# Fitting a helical minibinder to a Paenibacillus kinase

The starting design was an 88-residue minibinder that laid two helices against a serine/threonine protein kinase from an unclassified Paenibacillus, possibly just one domain of it. All structures and binding outcomes here were computed, not measured.

Target sequence: MSYVKYGIRPEFVERVKLKLKNPAVKDRIKLLVNGITKYDLADRAKVKKLVRNGASILQEKLTDTQEEQLVQFVLSLKIDPNNTFHLIKLWGMFR

Starting binder: NSMGRIERIRLLKRIIKRLIKEVEEGLEEYLDRAEREAKAAPGGETGQEKLNRIQINMAVNILISFLTINHLEKVVRELEKKEKEAAQ

The two are predicted to dock like this:
Amino acid sequence: MSYVKYGIRPEFVERVKLKLKNPAVKDRIKLLVNGITKYDLADRAKVKKLVRNGASILQEKLTDTQEEQLVQFVLSLKIDPNNTFHLIKLWGMFR
Amino acid sequence: NSMGRIERIRLLKRIIKRLIKEVEEGLEEYLDRAEREAKAAPGGETGQEKLNRIQINMAVNILISFLTINHLEKVVRELEKKEKEAAQ
Repeated sequence: MSYVKYGIRPEFVERVKLKLKNPAVKDRIKLLVNGITKYDLADRAKVKKLVRNGASILQEKLTDTQEEQLVQFVLSLKIDPNNTFHLIKLWGMFR
Repeated sequence: NSMGRIERIRLLKRIIKRLIKEVEEGLEEYLDRAEREAKAAPGGETGQEKLNRIQINMAVNILISFLTINHLEKVVRELEKKEKEAAQ
């Protein structure tokens, strides 16, 4: 497991996997992203709120630096959440 | 035609099922890929900076997965509605 070299503990990976298997957690994330538009995902304040709410659902704390990096990365992707082809292309990039 | 629509509904449901399975179970494979991409980045990163970038890529992957699932589920619901209307 190559990610262990960087200090990512197997316990952390298992914790996140267990949370993502929980139907209530998945339903909360689906509710969080429901109705989000490409304009919301281009708006720094709305992306910051989305990131904070997502971290809260997963019960994972972000440092201020991690939060800002995540916000900037999401903004940079110029995501259109109503474009099937665009979403599948993005999904293929992060696999 | 409704035959083509039913086939599209089935295909989209298979894609949704795969997305859900990969979000639940594919984290380790994704982290291995993110590590390879971190190695390709310009040199001079500390181990903590590499770890941080790997975790950011994981978070974005989770976000993209749920945006895609949410959108495809909406498309399926719309196709199912049209299929019911065509059956009347």

The binder's second helix ran along a largely hydrophobic surface that included target F12, L20, V33, L70, F73 and F94. Its first helix lay alongside, touching target Y3, V13 and W91 and forming salt bridges with K17, K26 and R95. Each candidate altered the binder and was compared with the current lead, initially this starting design.

## 1. M58F and I62M

In the binder's second helix, M58 rested on target F12 and I62 on target L20. With M58F and I62M, modelled binding held steady. F58 found no stable contact and M62 only grazed L20, while binder V23 reached L20. That gain may have offset the looser fit. Neither change was kept.

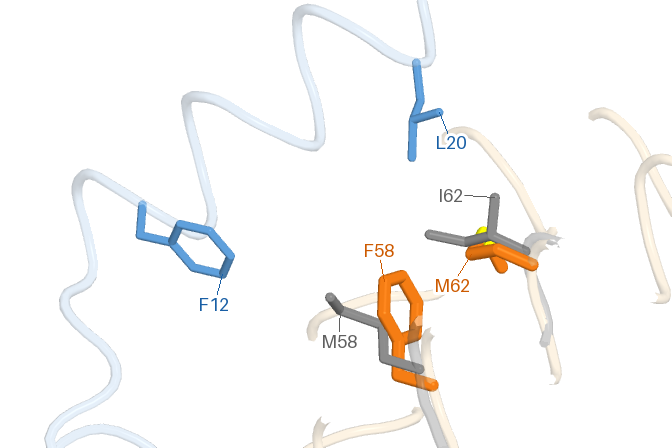
M58F and I62M near target F12 and L20, with old side chains gray, new ones orange and target residues blue. Only one of the repeated predictions is pictured each time, with dashes for its possible hydrogen bonds; the text goes by what most predictions agree on, which may be fewer bonds.

## 2. E35Q

Binder E35, in the first helix, lay against target S2 and Y6. According to the prediction, E35Q made the binder no better or worse at holding the target. Q35 merely brushed target Y3, and nearby contacts loosened as others formed along the second helix. The charge appeared dispensable in this pose, and the lead stood.

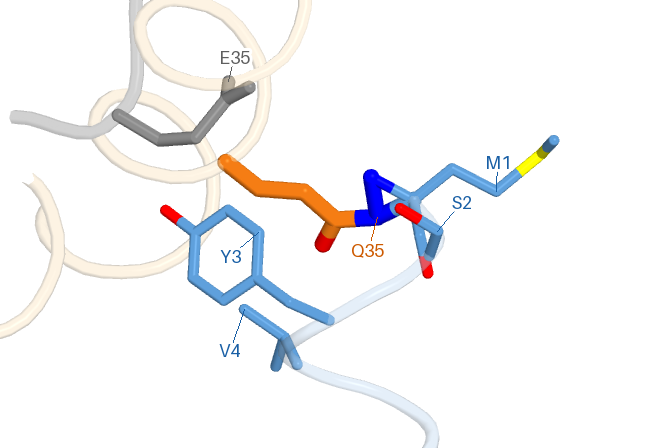
E35Q near target M1, S2, Y3 and V4, with the old binder overlaid on the new pose.

## 3. N70S

The second helix's N70 leaned on target V33. For N70S, the predicted binding was unchanged relative to the current lead. The shorter serine skimmed target V33 and N34, suggesting that the original packing contributed little. The change was set aside.

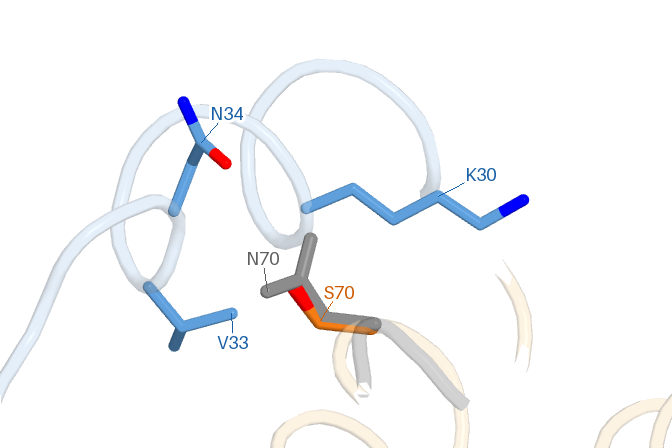
N70S beside target K30, V33 and N34.

## 4. E25D

Binder E25 sat in the first helix, just within reach of target K17 and K21. E25D was tried, and computed binding stayed level. D25 formed a salt bridge with K21, but water competes for exposed charges, which may explain the lack of benefit. The lead retained E25.

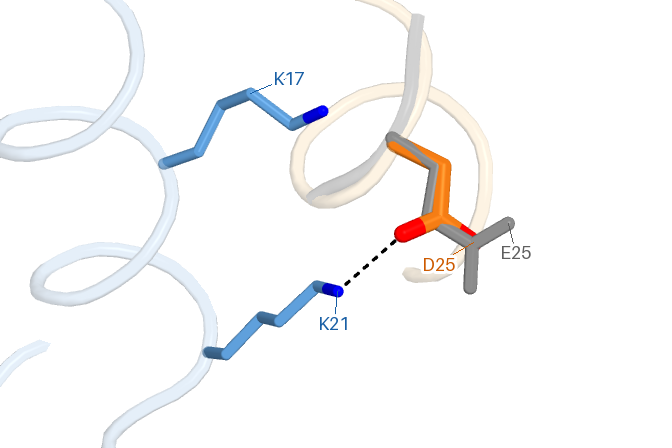
E25D with target K17 and K21.

## 5. L51M and H71F

On the second helix, binder L51 touched target I8, while H71 nestled against target N82, T84 and L87 and hydrogen-bonded to T84. L51M with H71F was predicted to make the binder worse at holding the target. M51 extended its contacts to target Y6 and G7. F71 kept the histidine's neighbours but could not supply its hydrogen bond. That loss was a plausible cause, although the methionine could also have been responsible. Both changes were rejected.

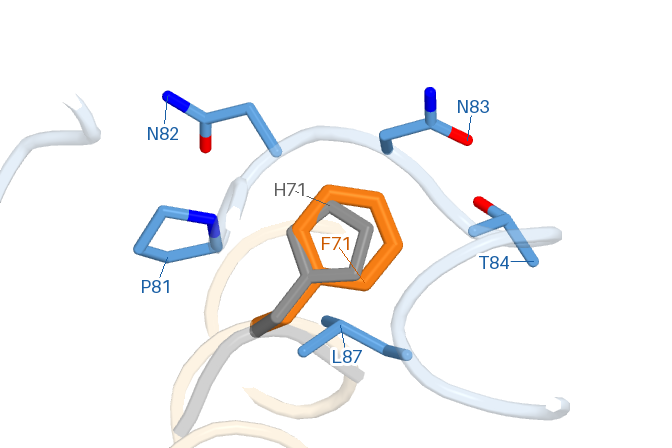
H71F among target P81, N82, N83, T84 and L87.

## 6. K50R and L72F

Binder K50 lay on target Y6, and L72, farther along the second helix, grazed target T84. K50R with L72F left predicted binding on a par with the current lead. R50 drew away from Y6, while F72 settled on target T84 and I88. Packing gained at one end may have balanced packing lost at the other. The pair was not adopted.

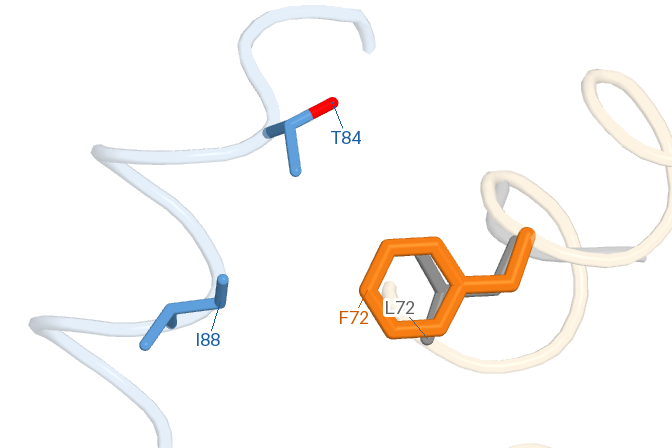
L72F beside target T84 and I88.

## 7. Q55F and N57I

In the second helix, binder Q55 hydrogen-bonded to target Q66, and N57 made slight contact with target F73 and F94. With Q55F and N57I, modelled binding rose. F55 gave up the hydrogen bond and fitted against target F12, L62 and Q66, whereas I57 only brushed F94. Both changes replaced an amide with a nonpolar group beside hydrophobic residues, which probably suited this surface better. Neither was tested alone, so the credit belonged to the pair. This candidate became the current lead.

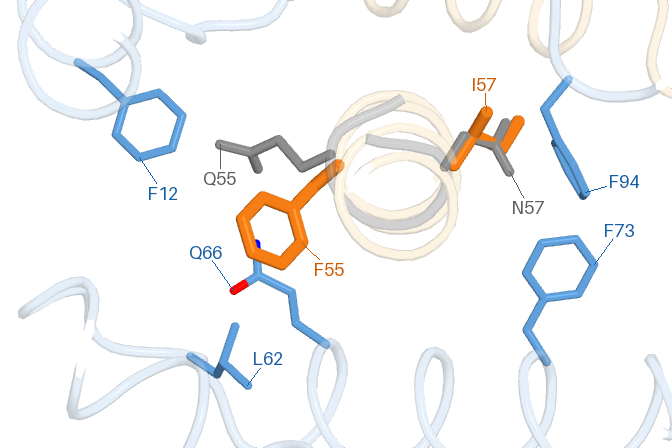
Q55F and N57I with target F12, L62, Q66, F73 and F94.

## 8. I20L

The first helix's I20 rested against target K26. According to the prediction, I20L weakened the binder's hold. Leucine still touched K26, so the local contacts did not explain the decline. Elsewhere, binder D32 lost target Y3, and binder I64 traded target F94 for I79, hinting at a subtle change in seating. Isoleucine was retained.

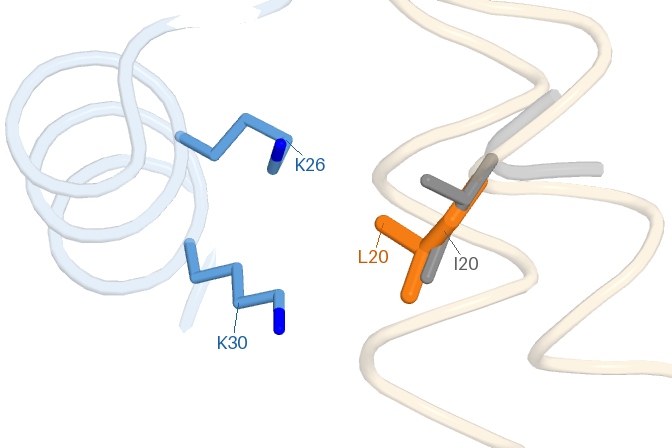
I20L near target K26 and K30.

## 9. D32I and I56S

Binder D32, in the first helix, touched target Y3, while I56, in the second, covered target Q69, L70 and F73. For D32I with I56S, predicted binding was unchanged. I32 stayed on Y3, and the small serine kept only faint contact with the isoleucine's partners. Binder I57 now reached F73, perhaps compensating. The lead stayed as it was.

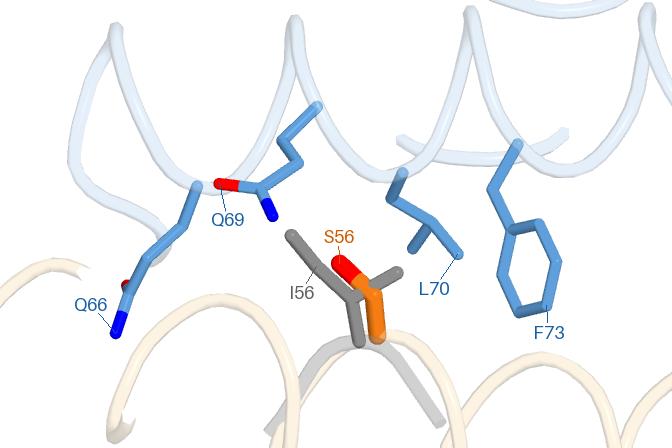
I56S with target Q66, Q69, L70 and F73.

## 10. K82L

Binder K82, toward the end of the second helix, had no stable contact with the target. K82L was tried, and computed binding increased. Leucine made no stable contact either, but the pose shifted. Binder R18 and L19 left target W91 as V23 moved onto it, and binder L31 met target K17, with which D32 formed a salt bridge. The effect was presumably indirect, perhaps arising from how the binder's helices sat together. K82L was carried forward in the new lead.

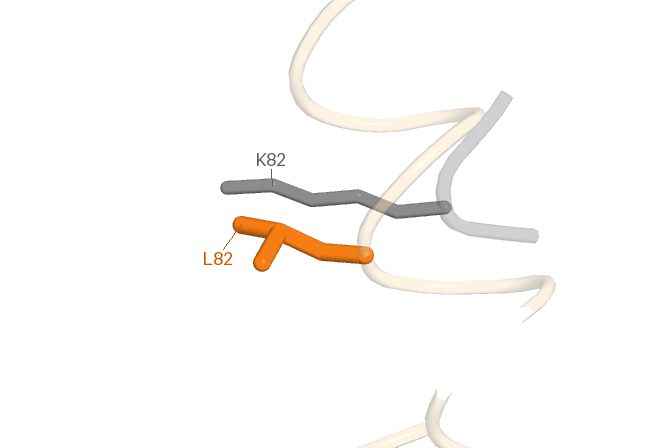
K82L, with no target residue near enough to be drawn.

## 11. L19Q and V60L

Binder L19, in the first helix, now grazed target I88, and V60, in the second, sat against target F73 and F94. L19Q with V60L was predicted to hold the target about as well as the current lead. Q19 lay more closely on I88, and L60 added target L70, but binder I57 lost F73. The larger residue may simply have redistributed the packing. Neither change was kept.

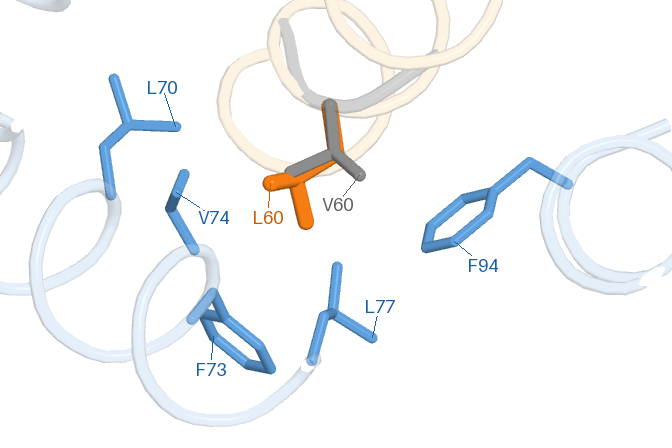
V60L among target L70, F73, V74, L77 and F94.

## 12. Y30K and N52F

The first helix's Y30 barely reached target F94. The second helix's N52 touched target Y6 and I8 and hydrogen-bonded to target Q69. With Y30K and N52F, predicted binding matched the lead's. K30 bonded to the backbone of target W91 and F94, while F52 replaced its hydrogen bond with packing on Q66 and Q69. Binder R33 lost its backbone bond to target R95, and Q48 lost packing on target G7 and I8. Gains and losses seemingly cancelled, and the pair was dropped.

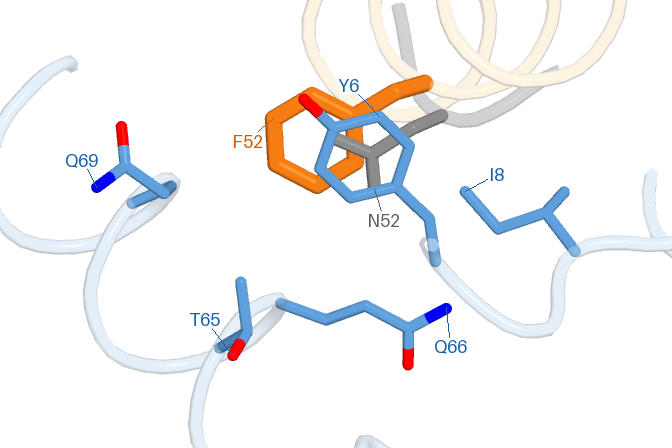
N52F with target Y6, I8, T65, Q66 and Q69.

## 13. E49S and N52T

Early in the second helix, binder E49 brushed target Y6, and N52 touched target Y6, I8 and Q69. E49S and N52T were tried, and modelled binding held steady. S49 had no stable partner, and T52 only skimmed I8 and Q69. As in the previous candidate, the hydrogen bond to Q69 appeared expendable. The lead stood.

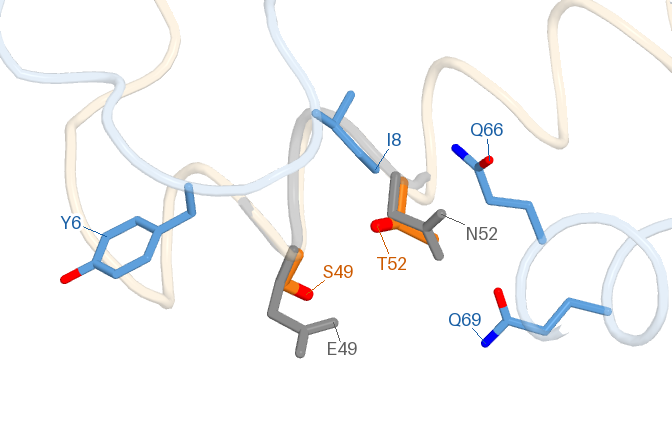
E49S and N52T near target Y6, I8, Q66 and Q69.

## 14. E73L

Binder E73, on the second helix, formed a salt bridge with target K30. According to the prediction, E73L neither strengthened nor weakened the binder's hold. Leucine lost the bridge and gained no replacement, suggesting that this ion pair was worth little. Glutamate remained in the lead.

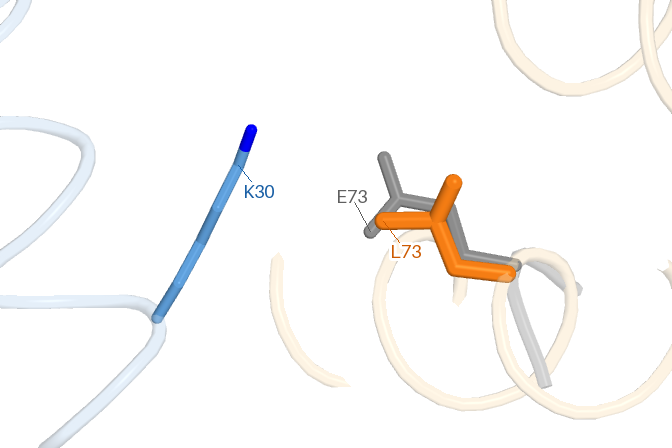
E73L and target K30.

## 15. I54F and L67M

In the second helix, binder I54 rested on target F12 and L67 on target V33. For I54F with L67M, predicted binding was weaker than the lead's. F54 left F12 for target Y3, I8 and V13, while M67 added target L41. Binder Q48 lost its packing on Y3 and G7 and its backbone bond to I8. The bulky ring may have crowded that region, though the two changes were not separated. Both were discarded.

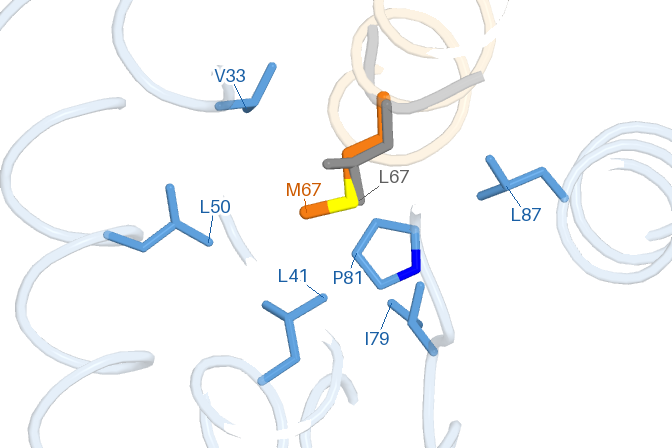
L67M among target V33, L41, L50, I79, P81 and L87.

## 16. V60L

Binder V60, lying against target F73 and F94, was this time changed alone. With V60L, computed binding stayed level. Leucine again reached target L70, and binder I57 again lost F73. The site appeared to accept either aliphatic side chain without rewarding the larger one, and valine stayed.

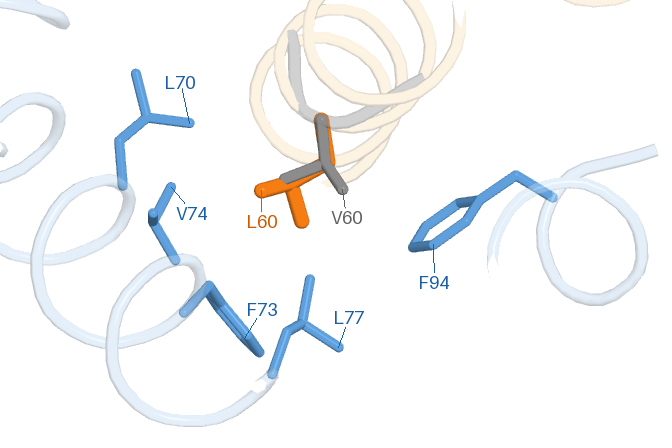
V60L with target L70, F73, V74, L77 and F94.

## 17. E22A

The first helix's E22 lay against target W91. E22A was predicted to leave the binder's hold much the same. Alanine scarcely reached the tryptophan, so the longer side chain apparently added little. The change was not adopted.

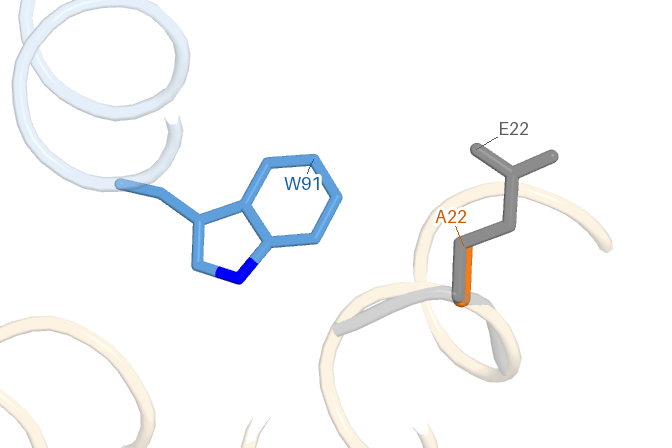
E22A beside target W91.

## 18. M58K

Binder M58, in the second helix, now packed against target F12, V13 and V16. With M58K, predicted binding fell far below that of the current lead. Lysine only grazed V13, and binder Q48 lost contacts with target Y3, G7 and I8. Phenylalanine had been tolerated here in an earlier pose, alongside I62M, so the likely problem was placing a charge against a nonpolar patch. Methionine was retained.

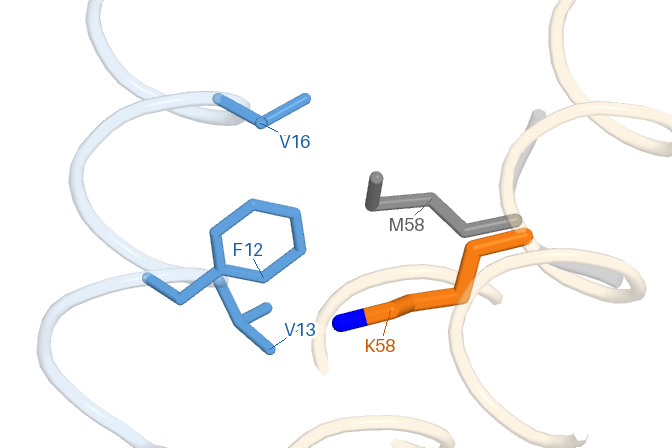
M58K with target F12, V13 and V16.

## The resulting design

The best design was candidate 10, carrying Q55F, N57I and K82L. It was predicted to bind far better than the start, with a confidently modelled interface.

Final binder: NSMGRIERIRLLKRIIKRLIKEVEEGLEEYLDRAEREAKAAPGGETGQEKLNRIFIIMAVNILISFLTINHLEKVVRELEKLEKEAAQ

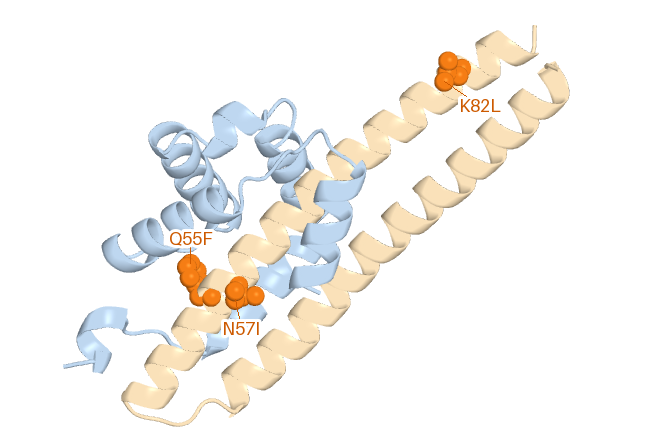
The whole final complex, with the target pale blue, the binder pale orange and side chains that differ from the start as orange spheres.

## What the target wanted

The predictions favored a hydrophobic face on the binder's second helix. Binder I54, F55 and M58 gathered around target F12, while I57 and V60 covered target F73 and F94. The aromatic at 55 and the aliphatic at 57 helped as a pair, and position 60 accepted valine or leucine. Binder L63, I64 and F66 continued the nonpolar face, although their importance went untested. At either end, binder Q48 hydrogen-bonded to the target's G7 and I8 backbone, and H71 to target T84.

Away from that face, the predictions favored isoleucine over leucine at binder position 20, and leucine over lysine at 82, for reasons the contacts left unclear. Adding or removing a peripheral salt bridge made little difference. The clearest thing to avoid was lysine at 58, probably because it brought charge into the hydrophobic face. The pairs I54F with L67M and L51M with H71F were also disfavored, despite reaching additional target residues.